# Fitting a helical minibinder to a translation initiation inhibitor

The surface covered on the target, a translation initiation inhibitor, spans parts of two helices and their neighboring loops. It offers an alanine-proline patch, two histidines and several acidic side chains to a binder of 85 residues.

Target sequence: MKREIIRVEPLSNWLERFKAPTSVVTRHGDTIYVSGLPPFDPVTGEVVHAPLERQTELVLEQLKLCVETAGSSLDNMLKCNVYCTSVEQFATVNAIYARYFPKDPLARIFVCVPAWPGHFDIEIDCIAAV

Starting binder: SKKIRKELKKEFDKEYKKLRKVAKKNGVEDKFEEYWGLYEKEFKKILKDPEFTDEIVEKAMKRYLRNARYQIKDETKKKKRKKKQ

A model of the two together, with the target as the first chain:
Amino acid sequence: MKREIIRVEPLSNWLERFKAPTSVVTRHGDTIYVSGLPPFDPVTGEVVHAPLERQTELVLEQLKLCVETAGSSLDNMLKCNVYCTSVEQFATVNAIYARYFPKDPLARIFVCVPAWPGHFDIEIDCIAAV
Amino acid sequence: SKKIRKELKKEFDKEYKKLRKVAKKNGVEDKFEEYWGLYEKEFKKILKDPEFTDEIVEKAMKRYLRNARYQIKDETKKKKRKKKQ
């Protein structure tokens, strides 16, 4: 069985601007894999430069859209990887993240990375079940 | 150190004055002030926290300033686009 490519508009179209060799969502059997994406402005599709709270909300809403488009939901997510740029960001990210996963939180790691080319501060990827 | 934290706060406040003038000239002061309030709130918290090194606090300040500069540019572009429509 080959992996299935699932486009999630408008995110798939916006991601193509980077010309990266990346699909927004892939599926194999009952498992969905969602790429980490920059926080996109939902009106313009440009990478947003905003306070961390707003970036975090945007990437979590994008993640929700991806899993729902693929036939899953927030409740069927299994694992998230959270990537930020510094340790002082942890408290802010956690406060917002907890609003999306208030009960029985999924497996997670939080890692700090130096930067992305687009100069934003957070990405979140995930694995979900259908 | 307290001395370094004071110097960083002075730099942050000095940059606010410069960026506010740019935002006002471009007609995007309201959105700039909204976001700046959030940066300032976070900066005040980390300035007081001894668990963070001075290097972490300085890098965070530089990120706030970078984001504020890009945000002014982004909002100015949005405003010009709307006028042409």

All structures and effects on binding described here are computed predictions, not measurements. Each variant derives from the best design so far, called the parent, and every change is in the binder.

## The proline patch and the acidic pair

The first variant combines E34L, R63F, R66Q and Y70R. In the parent, E34 pairs with target R54, R63 with the target's acidic pair E88 and D121, and R66 with D121. Binder R66 also touches target H119, while Y70 lies against target H49 and H119. The variant is predicted to bind far less strongly than the parent. It cannot be placed reliably, perhaps because several salt bridges disappear together.

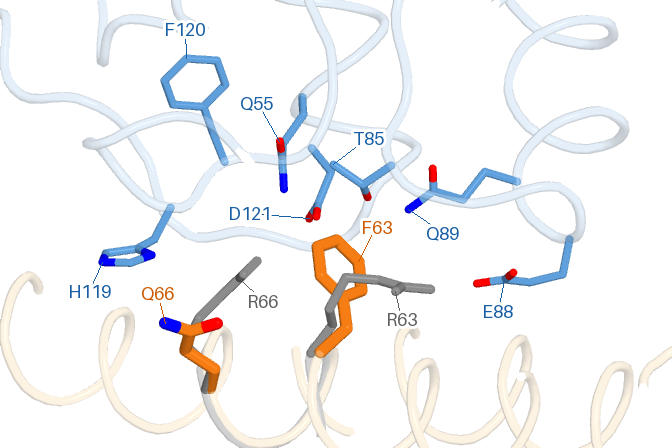
R63F and R66Q overlaid on the parent's pose near target E88, H119 and D121, with old side chains gray, new ones orange and target residues blue. Throughout, dashed lines are the polar contacts of just the one model drawn; the description keeps to bonds found in a majority of the models.

Y35I and Y70Q replace two tyrosines, one against target A50, P51 and R54, the other against the histidines. Predicted binding is sharply down. No dependable pose emerges, though lost ring packing is a plausible cause.

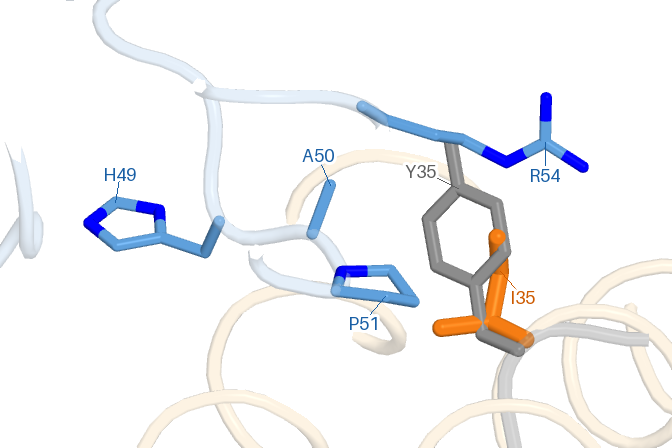
Y35I overlaid on the parent's pose beside target A50, P51 and R54.

E34Q, Y35F and R81Q neutralize the partner of target R54, remove a hydroxyl at the proline patch and replace an arginine grazing target T44. Following these changes, the target is expected to be bound far worse. The pose is uncertain, leaving the cause unresolved.

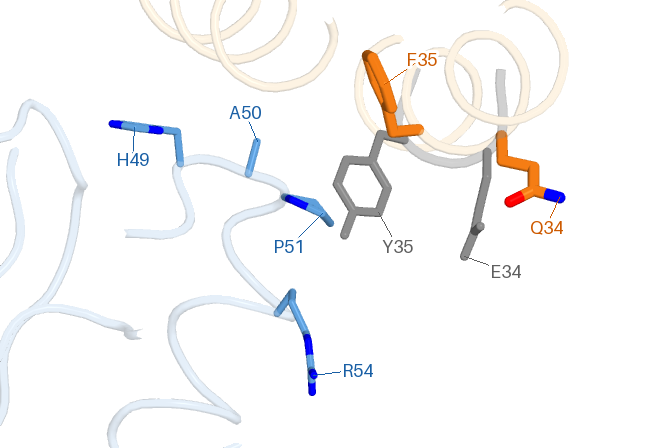
Y35F and E34Q near target A50, P51 and R54.

Y35E and Y39L replace both rings covering target A50 and P51. The pair is a heavy loser for predicted binding. Although no arrangement is convincing, a carboxylate and a smaller hydrocarbon probably cover this nonpolar patch poorly.

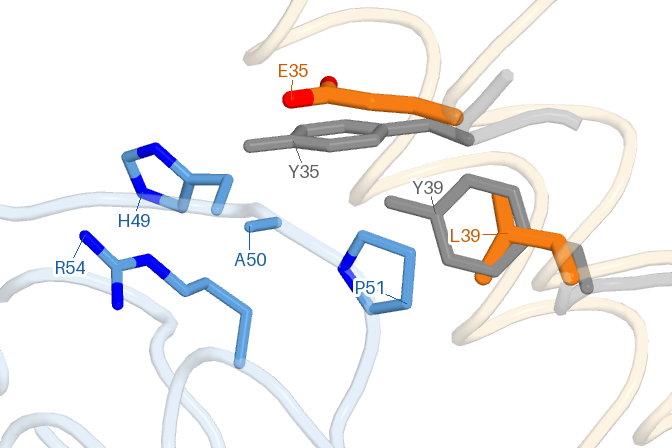
Y35E and Y39L beside target A50 and P51.

Y35E next accompanies A60K, R66E and D74N. Beyond the patch, A60 touches target E88, R66 engages target H119 and D121, and D74 hydrogen-bonds to target H49. Modelled engagement wanes. The binder shifts: K60 reaches target E53 and T92, but E35 and N74 only brush the surface, and E66 lacks the D121 bridge. The new bonds apparently fail to repay these losses.

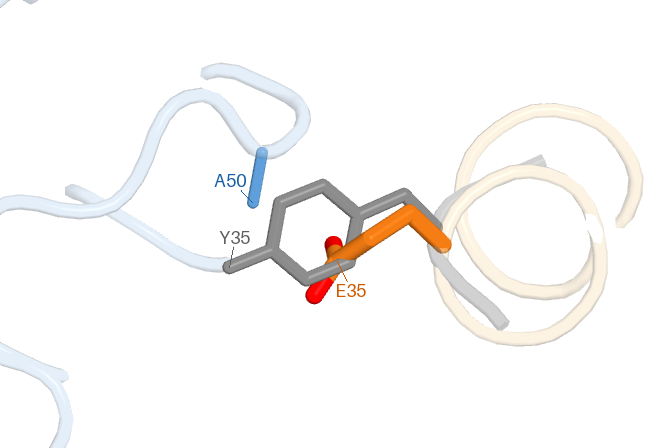
Y35E near target A50, with the parent overlaid on the new pose.

E34Q, R63T and R66L remove the charges that pair with target R54, E88 and D121. This variant is predicted to bind much less strongly. It has no trustworthy pose, again suggesting that some of these salt bridges position the binder.

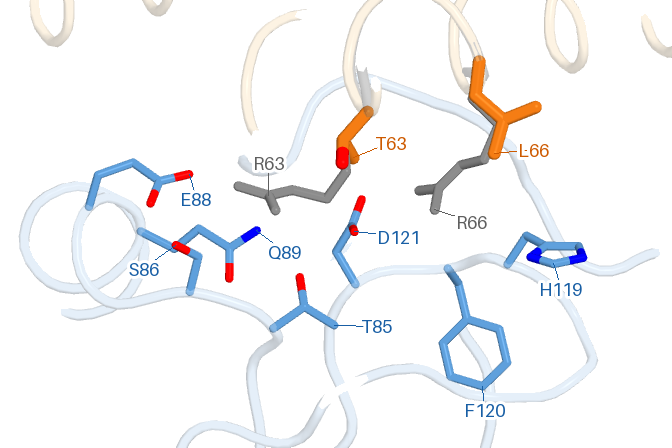
R63T and R66L overlaid on the parent's pose near target E88, H119 and D121.

## The histidines and the adjoining patch

I46T, N67H, Y70L and Q71S come together. I46 touches target E88, N67 hydrogen-bonds to target D121, Y70 covers both target histidines, and Q71 grazes H49. Predicted binding is up, and this variant becomes the parent. H67 keeps the D121 bond, rests against H49 and adds hydrogen bonds to target Q55 and the A50 backbone, while the other three positions retain their contacts. A ring that both packs and hydrogen-bonds may explain the gain, although its contribution is not isolated.

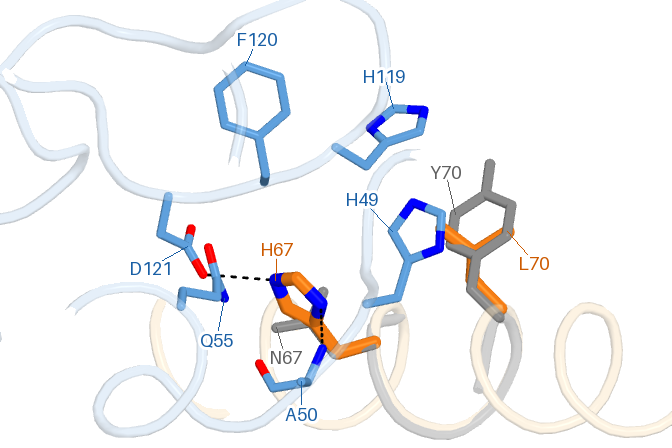
N67H and Y70L among target H49, A50, Q55, H119 and D121.

Y39W enlarges a ring on target A50 and P51, and A60S adds a hydroxyl beside target E88. Following these changes, the target should be bound better, according to the prediction, and both are carried forward. Each keeps its partners, while binder H67 trades its H49, A50 and Q55 contacts for packing against D121. The broader indole may cover the proline patch more fully.

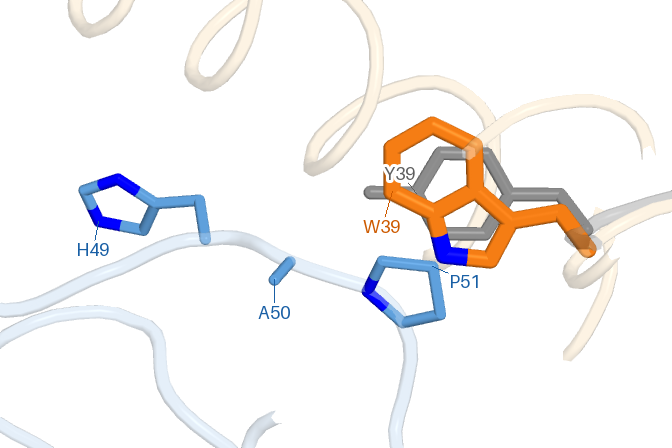
Y39W beside target H49, A50 and P51.

## The target helices and outer loop

E42R, S60Y and K78N alter, respectively, a hydrogen bond to target T92, packing against target E88 and a salt bridge to target D41. The combination is a predicted loser for binding. R42 pairs with target E53 and E88, and Y60 reaches target S86, but the T92 bond and D41 bridge vanish. The new contacts seem to be worth less than the old.

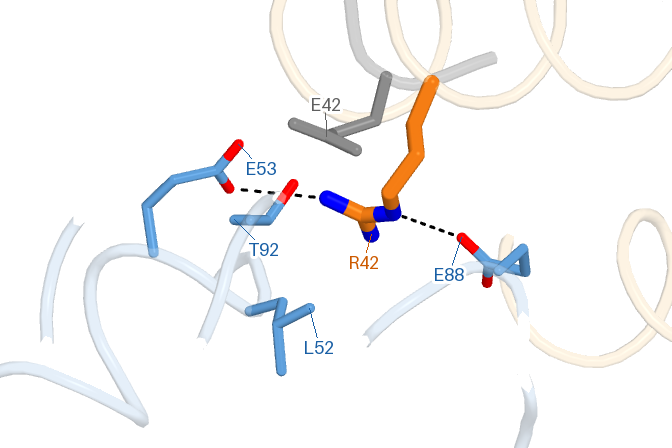
E42R among target L52, E53, E88 and T92.

The next changes are W39F, F52M, L70V and D74G. W39 covers the proline patch, F52 touches target V87 and E88, and L70 and D74 meet target H49. Computed engagement falls steeply. G74 loses the hydrogen bond, while the others keep their partners. Smaller side chains may pack less fully, and glycine may destabilize the helix.

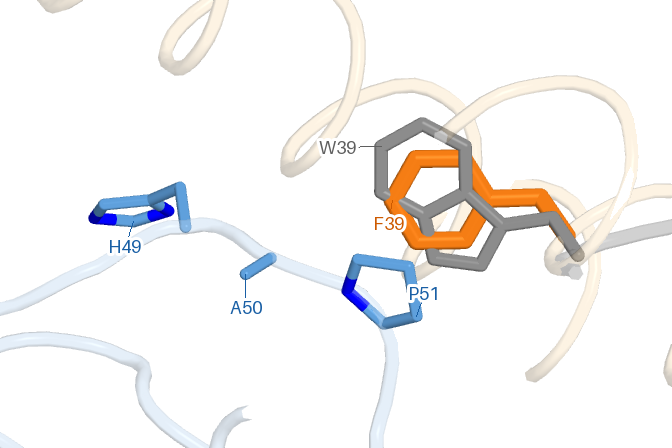
W39F beside target A50 and P51.

L38A, I56D and R66K change residues touching target P51, V87 with E88, and H119, respectively. The variant is expected to bind less strongly than the parent. A38 and K66 preserve their contacts, but D56 disengages, possibly repelled by target E88.

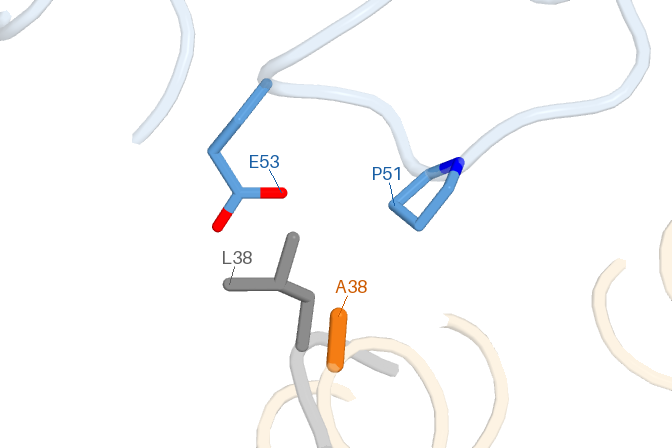
L38A near target P51 and E53.

## Around target H119 and D121

Y35F, R63A, H67Q and K78R span the interface. Y35 covers the proline patch, R63 bridges the acidic pair, H67 bonds to target D121, and K78 meets target D41 and T44. Predicted binding is far down. Q67 finds target backbone hydrogen bonds and R78 retains the D41 bridge, but A63 makes no lasting contact. Losing two partners of D121 is a likely cost.

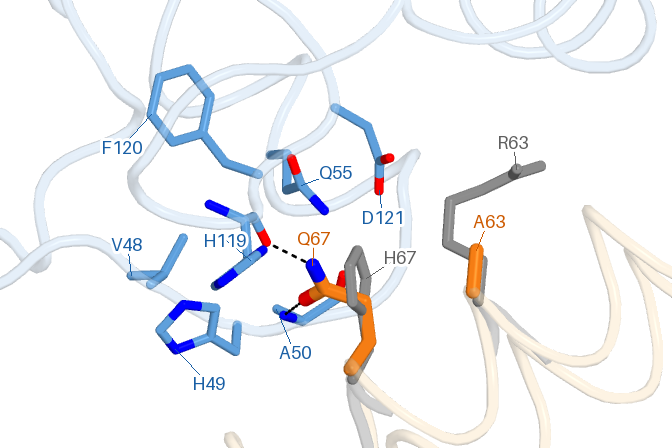
H67Q and R63A near target H49, A50, H119 and D121.

R66I, L70D and K78N replace side chains contacting target H119, H49 and D41, respectively. After these changes, the target is predicted to be bound worse. D70 still touches H49, but I66 loses H119 and N78 scarcely reaches D41, suggesting that long, basic side chains suit those two sites.

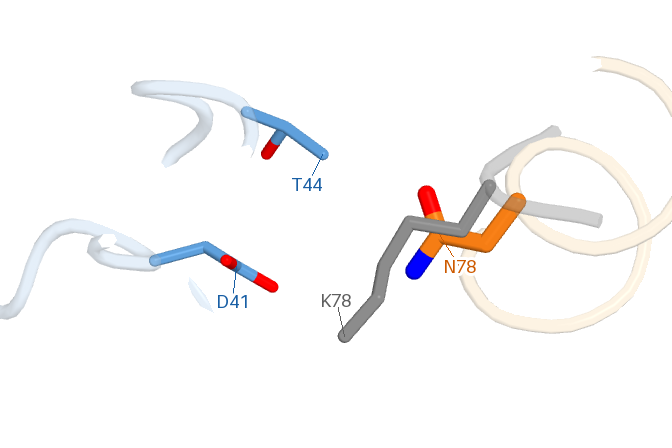
K78N beside target D41 and T44.

E42P, R63V and R81F replace the partners of target T92, the acidic pair and target E46, respectively. This set loses heavily in modelled binding. No reliable pose is found; proline may distort the binder's second helix, compounding the removal of two arginines.

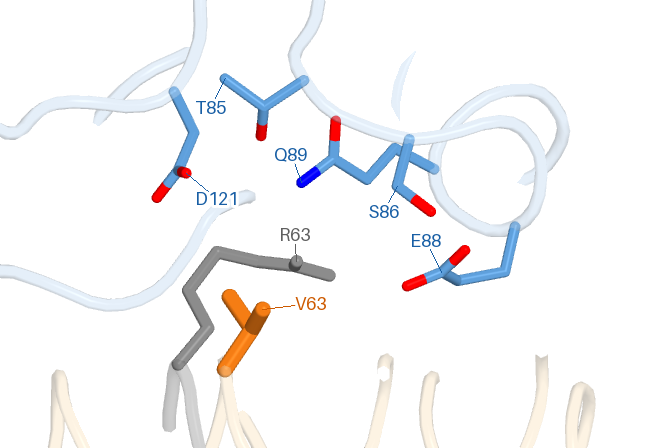
R63V near target E88 and D121.

## Around target E88

F52L changes a binder loop residue lying against target V87 and E88, while Y64K and K83E alter positions without steady target contacts. Predicted engagement intensifies, and all three pass into the parent. Binder L52 keeps only the E88 contact. Elsewhere, S60 gains a hydrogen bond to E88 and H67 regains target H49, while some contacts, including the bond to target T92, lapse. These exchanges do not clearly explain the gain.

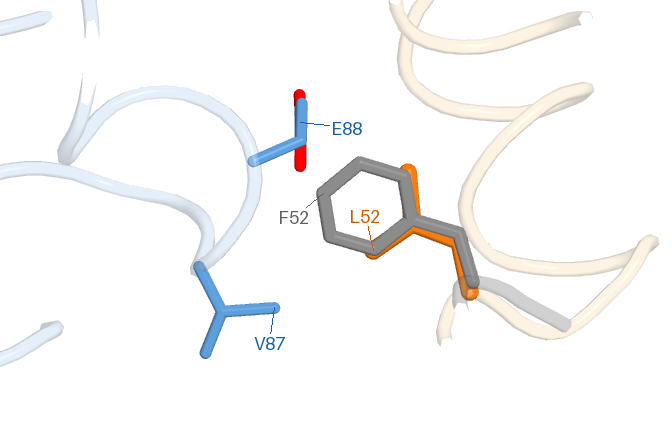
F52L beside target V87 and E88.

W39F, R63K, S71K and K78R change the residues covering the proline patch, bridging the acidic pair, grazing target H49 and pairing with target D41. The variant is predicted to bind far less strongly. F39 and R78 keep their partners and K71 packs against H49, but K63 forms neither salt bridge. Binder D74 and K77 also lose their bonds to target H49 and E46. Charge alone seems insufficient at position 63, where arginine's broad guanidinium group can reach two acids.

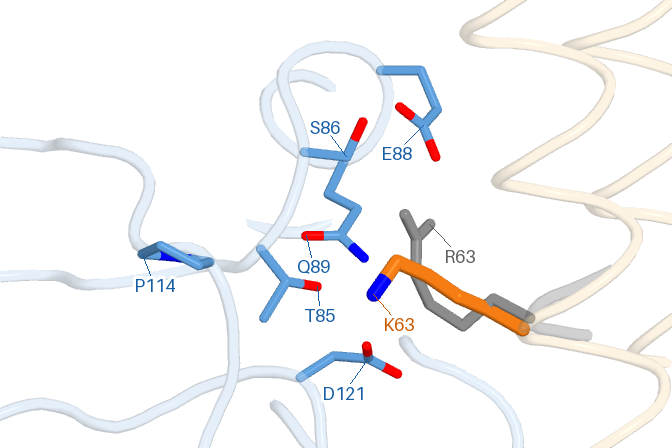
R63K near target T85, E88, P114 and D121.

S60M replaces a serine hydrogen-bonded to target E88, and L70T a leucine touching both target histidines. Computed binding is down steeply. M60 spreads across target S86, E88 and Q89, T70 loses target H119, and binder R63 loses its E88 bridge. Bulk at position 60 may displace the nearby arginine.

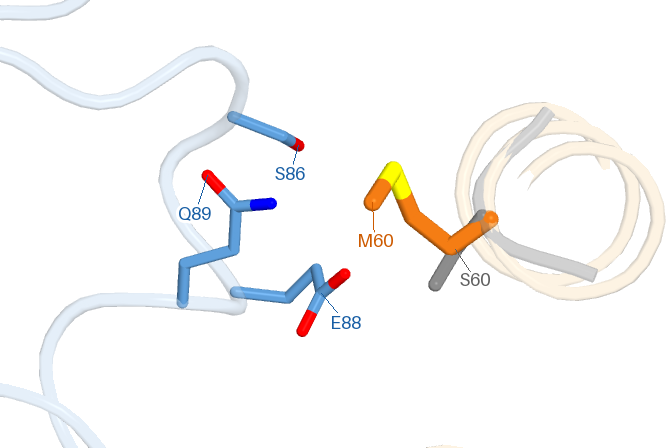
S60M beside target S86, E88 and Q89.

## The whole interface

The best design carries Y39W, I46T, F52L, A60S, Y64K, N67H, Y70L, Q71S and K83E, and is predicted to bind far better than the starting binder.

Final sequence: SKKIRKELKKEFDKEYKKLRKVAKKNGVEDKFEEYWGLWEKEFKKTLKDPELTDEIVEKSMKRKLRHARLSIKDETKKKKRKEKQ

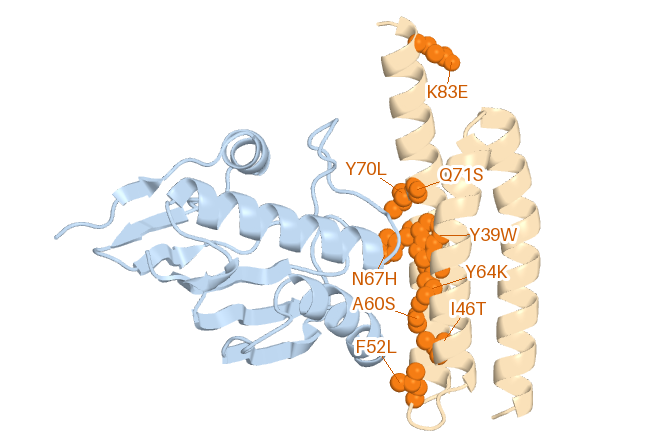
The final complex, with the target pale blue, the binder pale orange and side chains that differ from the start as orange spheres.

The predictions favor a nonpolar cover for target A50 and P51, supplied by binder Y35, L38 and W39. At target E88 and D121, they favor arginine at binder position 63, with a small residue such as serine at 60. The target histidines are served by binder R66, H67, L70 and D74, which combine packing with hydrogen bonds. At the edge, binder K77, K78 and R81 supply positive charge to target D41 and E46.

Because changes come in groups, each preference is an inference. The most consistent warning is against replacing binder R63, since every such variant, even with lysine, fares far worse in prediction. The computed results also discourage replacing binder Y35, R66 or K78, and placing leucine or phenylalanine at 39, an acid at 56, a bulky residue at 60, or a polar or smaller residue instead of leucine at 70.